Nanobody mutations against a Halococcus NUDIX hydrolase

Target, a NUDIX hydrolase from Halococcus: MADDETPEVAYERRKVVQAGALVRYKFIYPASAERYPPGACYALHYGVTNPANPSVDVEWPVGPEQGTMLRYDNDHGDGTHHRHVDGDLDSDYEFPGSVAAIYERFFEETGIEPFGPRPEEYEI

Starting nanobody, numbered sequentially: QLQLVESGGGLVQAGGSMRLSCAASGTLSIFGMGWHRQAPGKQRELVAKIVGTITSYDDSVKGRFTISRDNTKNTVYLQMNSLKVEDTAVYYCAALVISDSITLYWGQGTQVTVSS

The predicted pose of the binder on its target:
């Protein structure tokens, strides 16, 4: 297995987008297509800035550990793509065929002004 | 300070439809909104919530209820279709404010009664 330690893009940024909420965007390209289909490691996360100090009624779950409200990722290195809504794995989710589609969907769904590398520029 | 004003509710026959509305007013920035319900003798339970365009639903209402939000007015709606007698409850609007802490604000509730 070749060592891919020098990616063309290695981007990871955290941006506070509302009082108490942030977006985290990780994009590493190129990456192993087997471990990180289709060839990039990514994570797009919309969640609370301080999940360790919630004061919310338990009836409004904030997500298990990270205060996750919406997350798309393939960064486990096992070849799978995940979507999490309000901390829960979306068992009906299917990879839409490109990371570009995920990027577009994520920012449309959250209503946040897009930022960072655009996966379509790398045709992934 | 945040105030939630609910409207809608009332009596409806099983199989019918009803739309609830909840308008938020105040100076606080609202992260998300949702609906909870409490049937007689039961705990209050989450029915549906919306954060931005992201929605989630209790399994018992999936396919029948739709939550939506008018971002320009901080107003949330619950469209309830194919109503069942077990949907009878007081429905509460809730708004989530996130800052350096997470605070949930509640409306006073509106009665929904589904008769056979």
């Amino acid at each position: 297995m070749a060592d891919d330690e020098t990616p063309e893009v290695a981007y990871e940024r955290r941006k506070v987008v509302q009082a108490g909420a942030l977006v985290r965007y990780k994009f590493i390209y190129p990456a192993s297509a087997e471990r990180y289909p289709p060839g990039a490691c990514y994570a797009l996360h919309y969640g609370v800035t301080n999940p360790a100090n919630p004061s919310v009624d338990v009836e409004w779950p904030v997500g298990p550990e990270q205060g996750t409200m919406l997350r798309y990722d393939n960064d486990h290195g096992d070849g799978t793509h995940h979507r999490h809504v309000d901390g829960d794995l979306d068992s009906d989710y299917e990879f839409p065929g490109s990371v570009a589609a995920i990027y577009e969907r994520f920012f449309e769904e959250t209503g946040i002004e897009p930022f960072g590398p655009r996966p379509e520029e790398y045709e992934i | 300070q945040l105030q939630l004003v609910e409207s809608g509710g009332g009596l409806v026959q099983a199989g019918g439809s009803m739309r609830l509305s909840c308008a938020a007013s105040g100076t606080l920035s609202i992260f998300g909104m949702g609906w909870h319900r409490q049937a007689p003798g039961k705990q209050r339970e989450l029915v549906a919530k919306i954060v931005g365009t992201i929605t989630s639903y209790d399994d018992s209402v999936k396919g029948r209820f739709t939550i939506s939000r008018d971002n320009t007015k901080n107003t949330v709606y619950l469209q309830m279709n194919s109503l069942k007698v077990e949907d009878t409850a007081v429905y509460y609007c809730a708004a989530l404010v996130i800052s350096d802490s997470i605070t949930l604000y509640w409306g006073q509730g509106t009665q929904v009664t589904v008769s056979s």

All structures, and all verdicts on whether a mutation helps or harms binding, are computed rather than measured.

1. The starting binder is the current lead, and it has no reliable placement on the target, so its contacts are unknown. Is tryptophan in place of Met33, in CDR1, likely to make it stickier? Prediction: No, likely less sticky. This design cannot be placed either, leaving the loss unexplained.

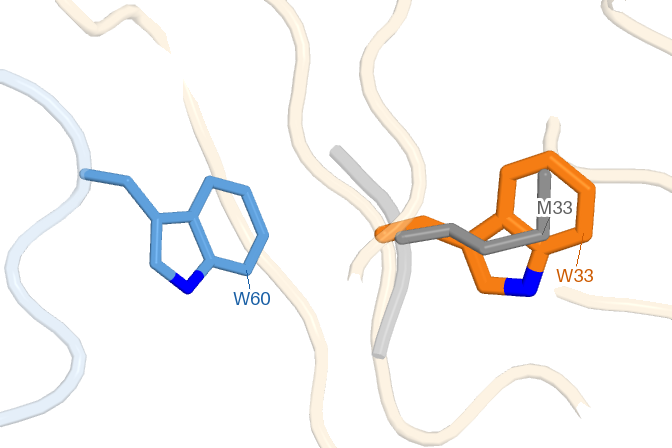
Tryptophan (orange) in place of binder Met33 (gray), with target Trp60 (blue). The close-ups each come from a single predicted structure, whose polar contacts are dashed; only those that persist from model to model count as bonds in the text.

2. True or false: threonine in place of Ile54, a CDR2 residue with no known partners, weakens the binder. Prediction: True. The side chain is smaller and more polar, but its position on the target remains uncertain.

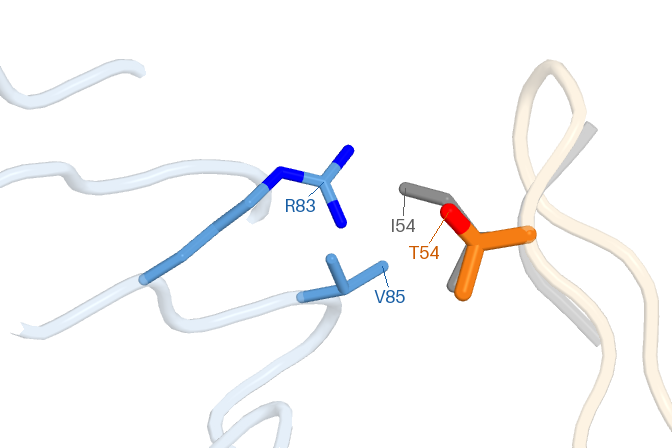
Threonine in place of Ile54, with target Arg83 and Val85, the old binder overlaid on the new pose.

3. Would a binder with tyrosine in place of Thr53 and serine in place of Ile54, both in the unplaced CDR2, be preferred over the current lead? Prediction: No, the lead binds better. No dependable contacts emerge, and neither mutation can be blamed alone.

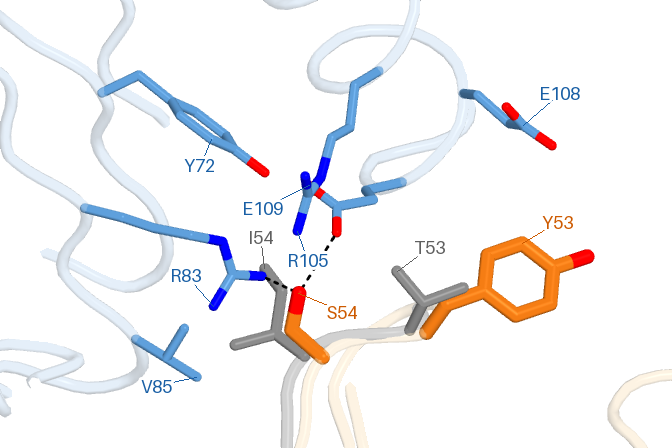
Tyr53 and Ser54 mutations, with target Tyr72, Val85 and Glu109, the old binder overlaid on the new pose.

4. Does the binder hold the target less or more avidly with leucine in place of Ile54? Prediction: Less avidly. Leucine keeps the size and hydrophobicity, so shape may matter, though there is no trustworthy pose to show how.

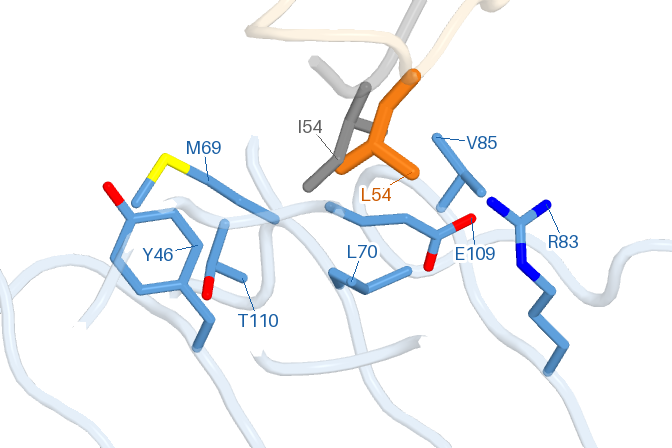
Leucine in place of Ile54, with target Tyr46, Met69 and Leu70.

5. The partners of Ile98, in CDR3, are also unknown. Is histidine in its place likely to make the binder stickier? Prediction: No, likely less sticky. With this polar ring the complex stays unresolved, and so does the cause.

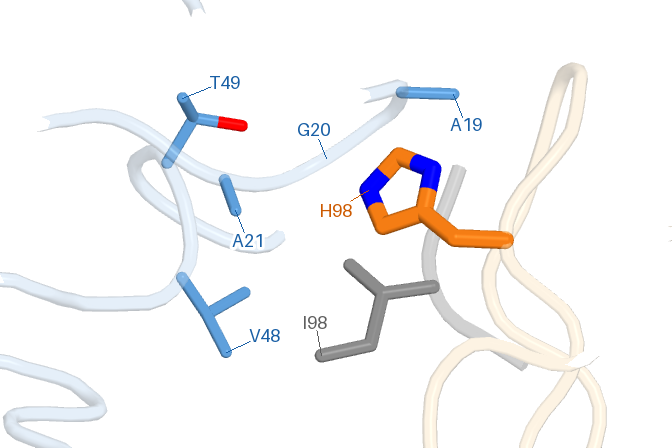
Histidine in place of Ile98, with target Ala19, Gly20 and Val48.

6. Gly52, in CDR2, has no side chain and no established contacts. True or false: arginine in its place weakens the binder. Prediction: False, it binds more strongly and becomes the current lead. A credible pose appears, with Arg52 packing against target Tyr46 and Thr110 and hydrogen bonding to target Gln18 and the Thr110 backbone. Its reach and hydrogen bond donors probably help anchor the loop.

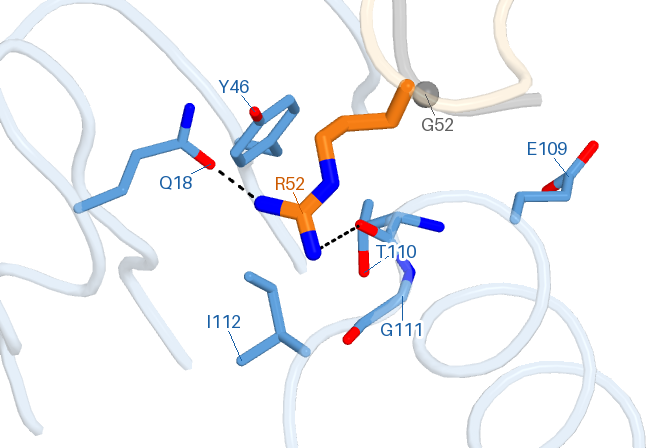
Arginine in place of Gly52, with target Gln18, Tyr46 and Thr110.

7. Binder Ile54 now rests on target Tyr46 and Leu70, and Ile102 of CDR3 on target Val56. Would a design with lysine in place of Ile54 and leucine in place of Ile102 be preferred? Prediction: No, the current lead binds far better. The pose becomes unreliable. A charge beside hydrophobic residues may be costly, but the leucine could also contribute.

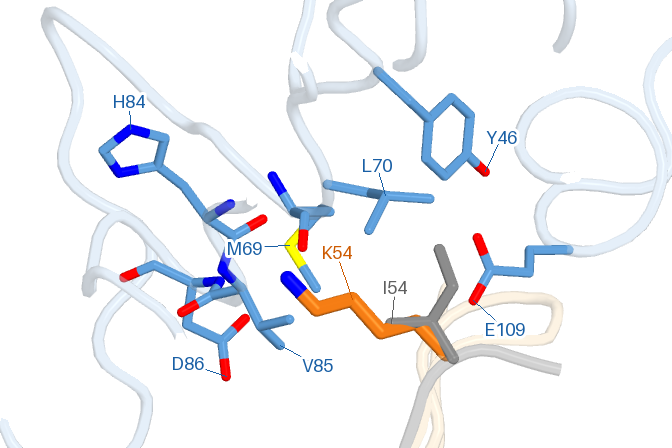
Lysine in place of Ile54, overlaid on the earlier pose, with target Tyr46 and Leu70.

8. Is binding less or more avid with only asparagine in place of binder Ile54, beside target Tyr46 and Leu70? Prediction: Far less avid. The binder again loses its defined placement, suggesting that a small polar amide cannot replace the hydrophobic packing.

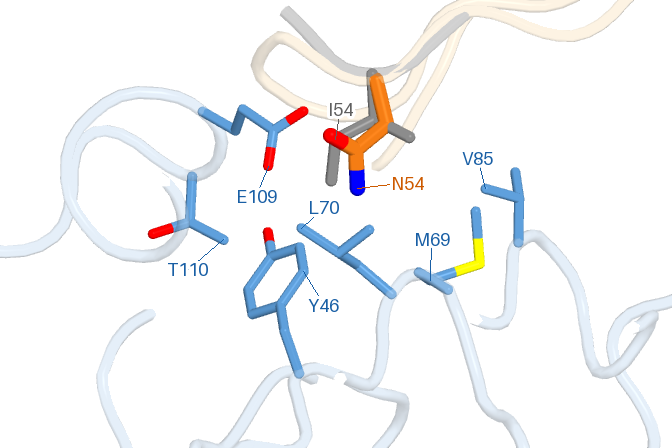
Asparagine in place of Ile54, overlaid on the earlier pose, with target Tyr46 and Leu70.

9. Gly34 of CDR1 only grazes target Trp60, while binder Ile102 meets target Val56. Are serine in place of Gly34 and valine in place of Ile102 likely to make the binder stickier? Prediction: Yes, likely stickier, and both join the current lead. Ser34 lies against target Trp60 and hydrogen bonds to it, while Val102 touches target Asn53. The added bond may help, although neither mutation is tested alone.

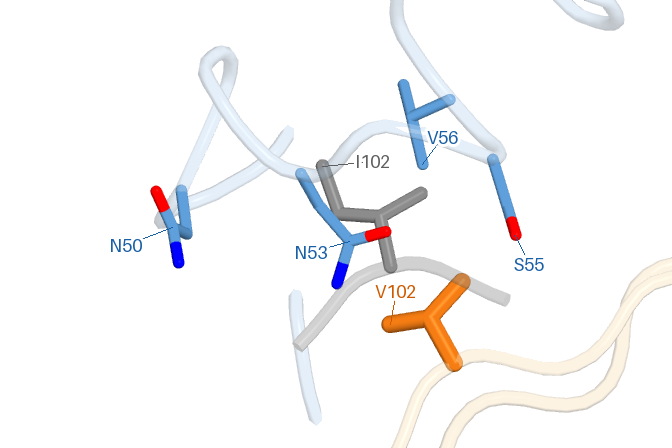
Valine in place of Ile102, with target Asn53 and Val56.

10. In CDR3, Leu96 contacts target Trp60, and Ile98 contacts target Ala19 and Gly20. True or false: phenylalanine in place of Leu96, with leucine in place of Ile98, weakens the binder. Prediction: True. Phe96 still meets Trp60, and Leu98 meets target Gly20 and Val48. Binder Arg52 gains packing with target Tyr46, and binder Asp100 a backbone hydrogen bond to target Asn50. However, Trp60 loses its bond to binder Ser34 and its packing with binder Val51, which may outweigh those gains.

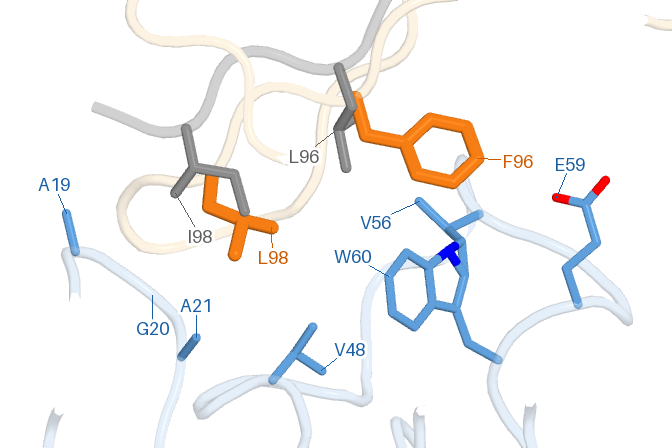
Phe96 and Leu98 mutations, with target Gly20, Val48 and Trp60.

11. Binder Val102 sits against target Asn53. Would threonine in its place be preferred for engaging the target? Prediction: No, the current lead binds far better. No dependable pose remains. Threonine swaps a methyl for a hydroxyl at similar size, so this position seems to need a nonpolar surface.

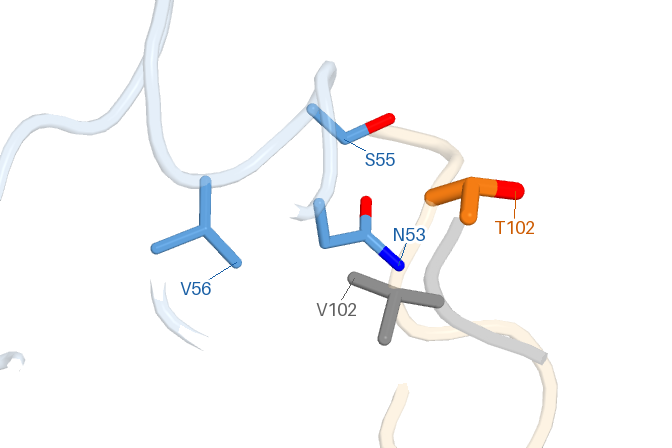
Threonine in place of Val102, overlaid on the earlier pose, with target Asn53 and Val56.

12. Lys49 of CDR2 lies along target Trp60, hydrogen bonds to the target's Pro61 backbone and forms a salt bridge with its Asp86. Is binding less or more avid with leucine in place of Lys49? Prediction: Far less avid. The placement becomes uncertain, plausibly because leucine can supply neither polar interaction.

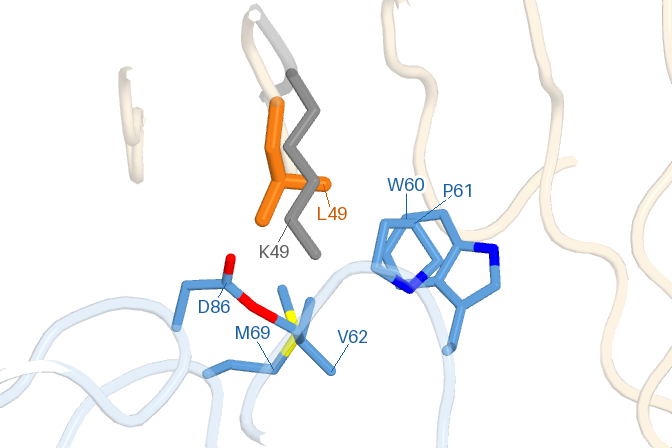
Leucine in place of Lys49, with target Trp60, Pro61 and Asp86.

13. Thr53 of CDR2 hydrogen bonds to the backbone of target Glu109 through both its backbone and its side chain. Is lysine in its place likely to make the binder stickier? Prediction: Yes, likely stickier, and this becomes the current lead. Lys53 keeps the bond between backbones, packs against target Glu108 and Glu109, and forms a salt bridge with Glu108. A positive charge probably suits this acidic stretch of helix.

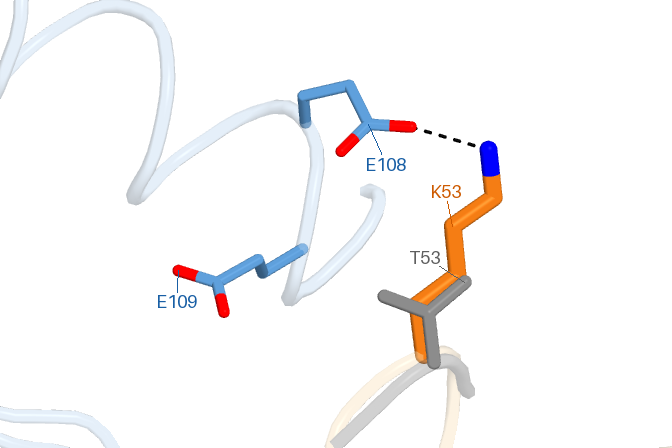
Lysine in place of Thr53, with target Glu108 and Glu109.

14. Binder Ile54 touches target Tyr46, Leu70 and Glu109, while Ser101 of CDR3 has no lasting partner. True or false: tyrosine in place of Ile54, with glutamate in place of Ser101, weakens the binder. Prediction: False, it binds more strongly, and both enter the current lead. Tyr54 packs against target Tyr46, Met69 and Leu70. It hydrogen bonds to the target's Asp86 side chain and Met69 and Asp86 backbones, and its own backbone pairs with that of Glu109. Binder Phe31 gains contact with target Gly20. Binder Arg52 trades its bond to target Gln18 and its Thr110 contacts for packing with Gln18 and a bond to the target's Gly111 backbone. Since Glu101 finds no steady partner, tyrosine's ring and hydroxyl are a plausible explanation, but their effect is not isolated.

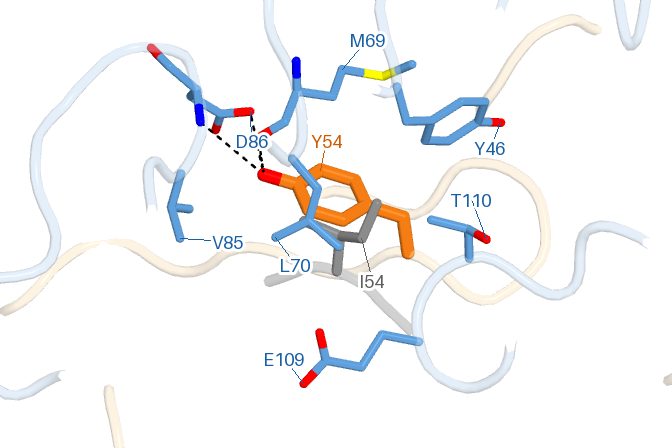
Tyrosine in place of Ile54, with target Tyr46, Met69, Leu70 and Asp86.

15. Binder Lys49 engages target Trp60, Pro61 and Asp86. Would arginine in its place be preferred? Prediction: No, the current lead binds far better. Arginine keeps all three partners, but Trp60 loses its packing with binder Phe31 and its bond to binder Ser34. Binder Lys53 also loses a backbone bond to target Thr110. The bulkier charged group may nudge the surrounding interface out of position.

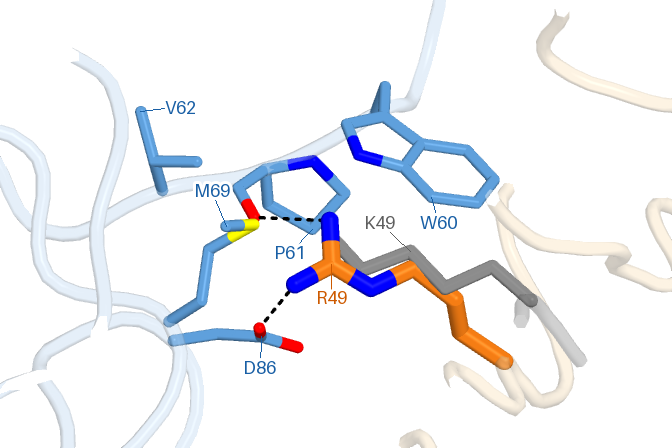
Arginine in place of Lys49, with target Trp60, Pro61 and Asp86.

16. In CDR1, Phe31 nestles among target Gln18, Gly20, Ala21, Val48, Trp60 and Met69, and Ser34 touches and hydrogen bonds to Trp60. Is binding less or more avid with tyrosine in place of Phe31 and glycine in place of Ser34? Prediction: Far less avid. The binder can no longer be placed reliably. Burying a hydroxyl in a mostly nonpolar pocket, removing the serine's bond, or both could be responsible.

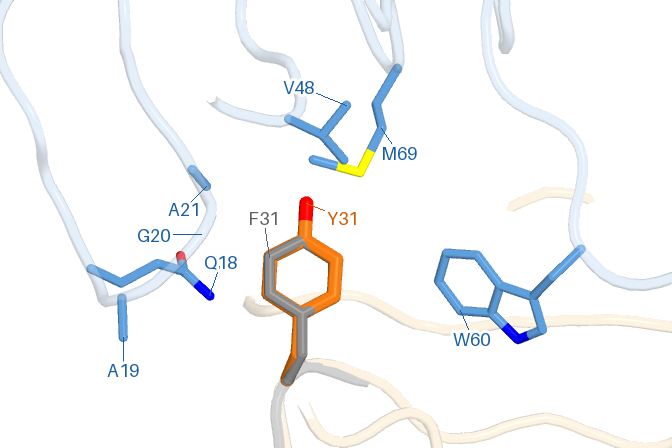
Tyrosine in place of Phe31, overlaid on the earlier pose, with target Val48, Trp60 and Met69.

17. Val51 of CDR2 fits against target Tyr46, Trp60 and Met69. Is methionine in its place likely to make the binder stickier? Prediction: No, likely much less sticky. No convincing pose survives, perhaps because the longer side chain overfills a snug space.

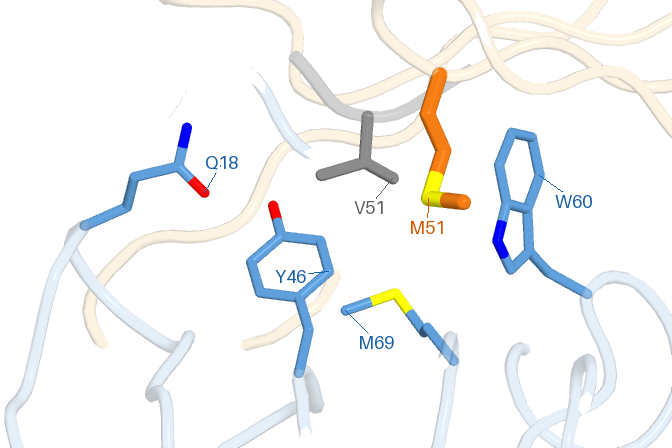
Methionine in place of Val51, with target Tyr46, Trp60 and Met69.

Design 14 is the best overall, with a confidently modelled interface and far better predicted binding than the start. It carries the mutations to Ser34, Arg52, Lys53, Tyr54, Glu101 and Val102.

Final sequence: QLQLVESGGGLVQAGGSMRLSCAASGTLSIFGMSWHRQAPGKQRELVAKIVRKYTSYDDSVKGRFTISRDNTKNTVYLQMNSLKVEDTAVYYCAALVISDEVTLYWGQGTQVTVSS

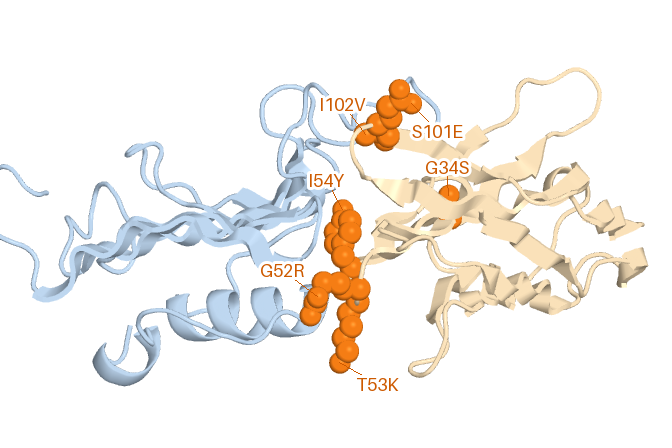
The final complex, with the target pale blue, the binder pale orange and the mutated side chains as orange spheres.

The predictions favor a binder that surrounds target Trp60. On the binder, that means a nonpolar ring at 31, a small hydrogen bonding serine at 34, a compact valine at 51 and leucines at 96 and 104. Lysine at 49 joins this cluster and also pairs with target Asp86.

Elsewhere in CDR2, they favor arginine at 52, reaching target Gln18, Gly111 and Ile112, and tyrosine at 54, combining hydrophobic packing with bonds to target Asp86. Lysine is favored at 53, although in the final model it contacts target Thr110 and Gly111 and no longer bridges to Glu108. In CDR3, nonpolar Ile98 meets target Gly20, and Val102 meets target Asn53 and Val56. Framework Arg44 and Trp106 engage target Glu59.

The predictions argue against replacing binder Lys49, even with arginine, lengthening Val51, putting small polar residues at 54 or 102, or accepting new contacts at the expense of those around target Trp60.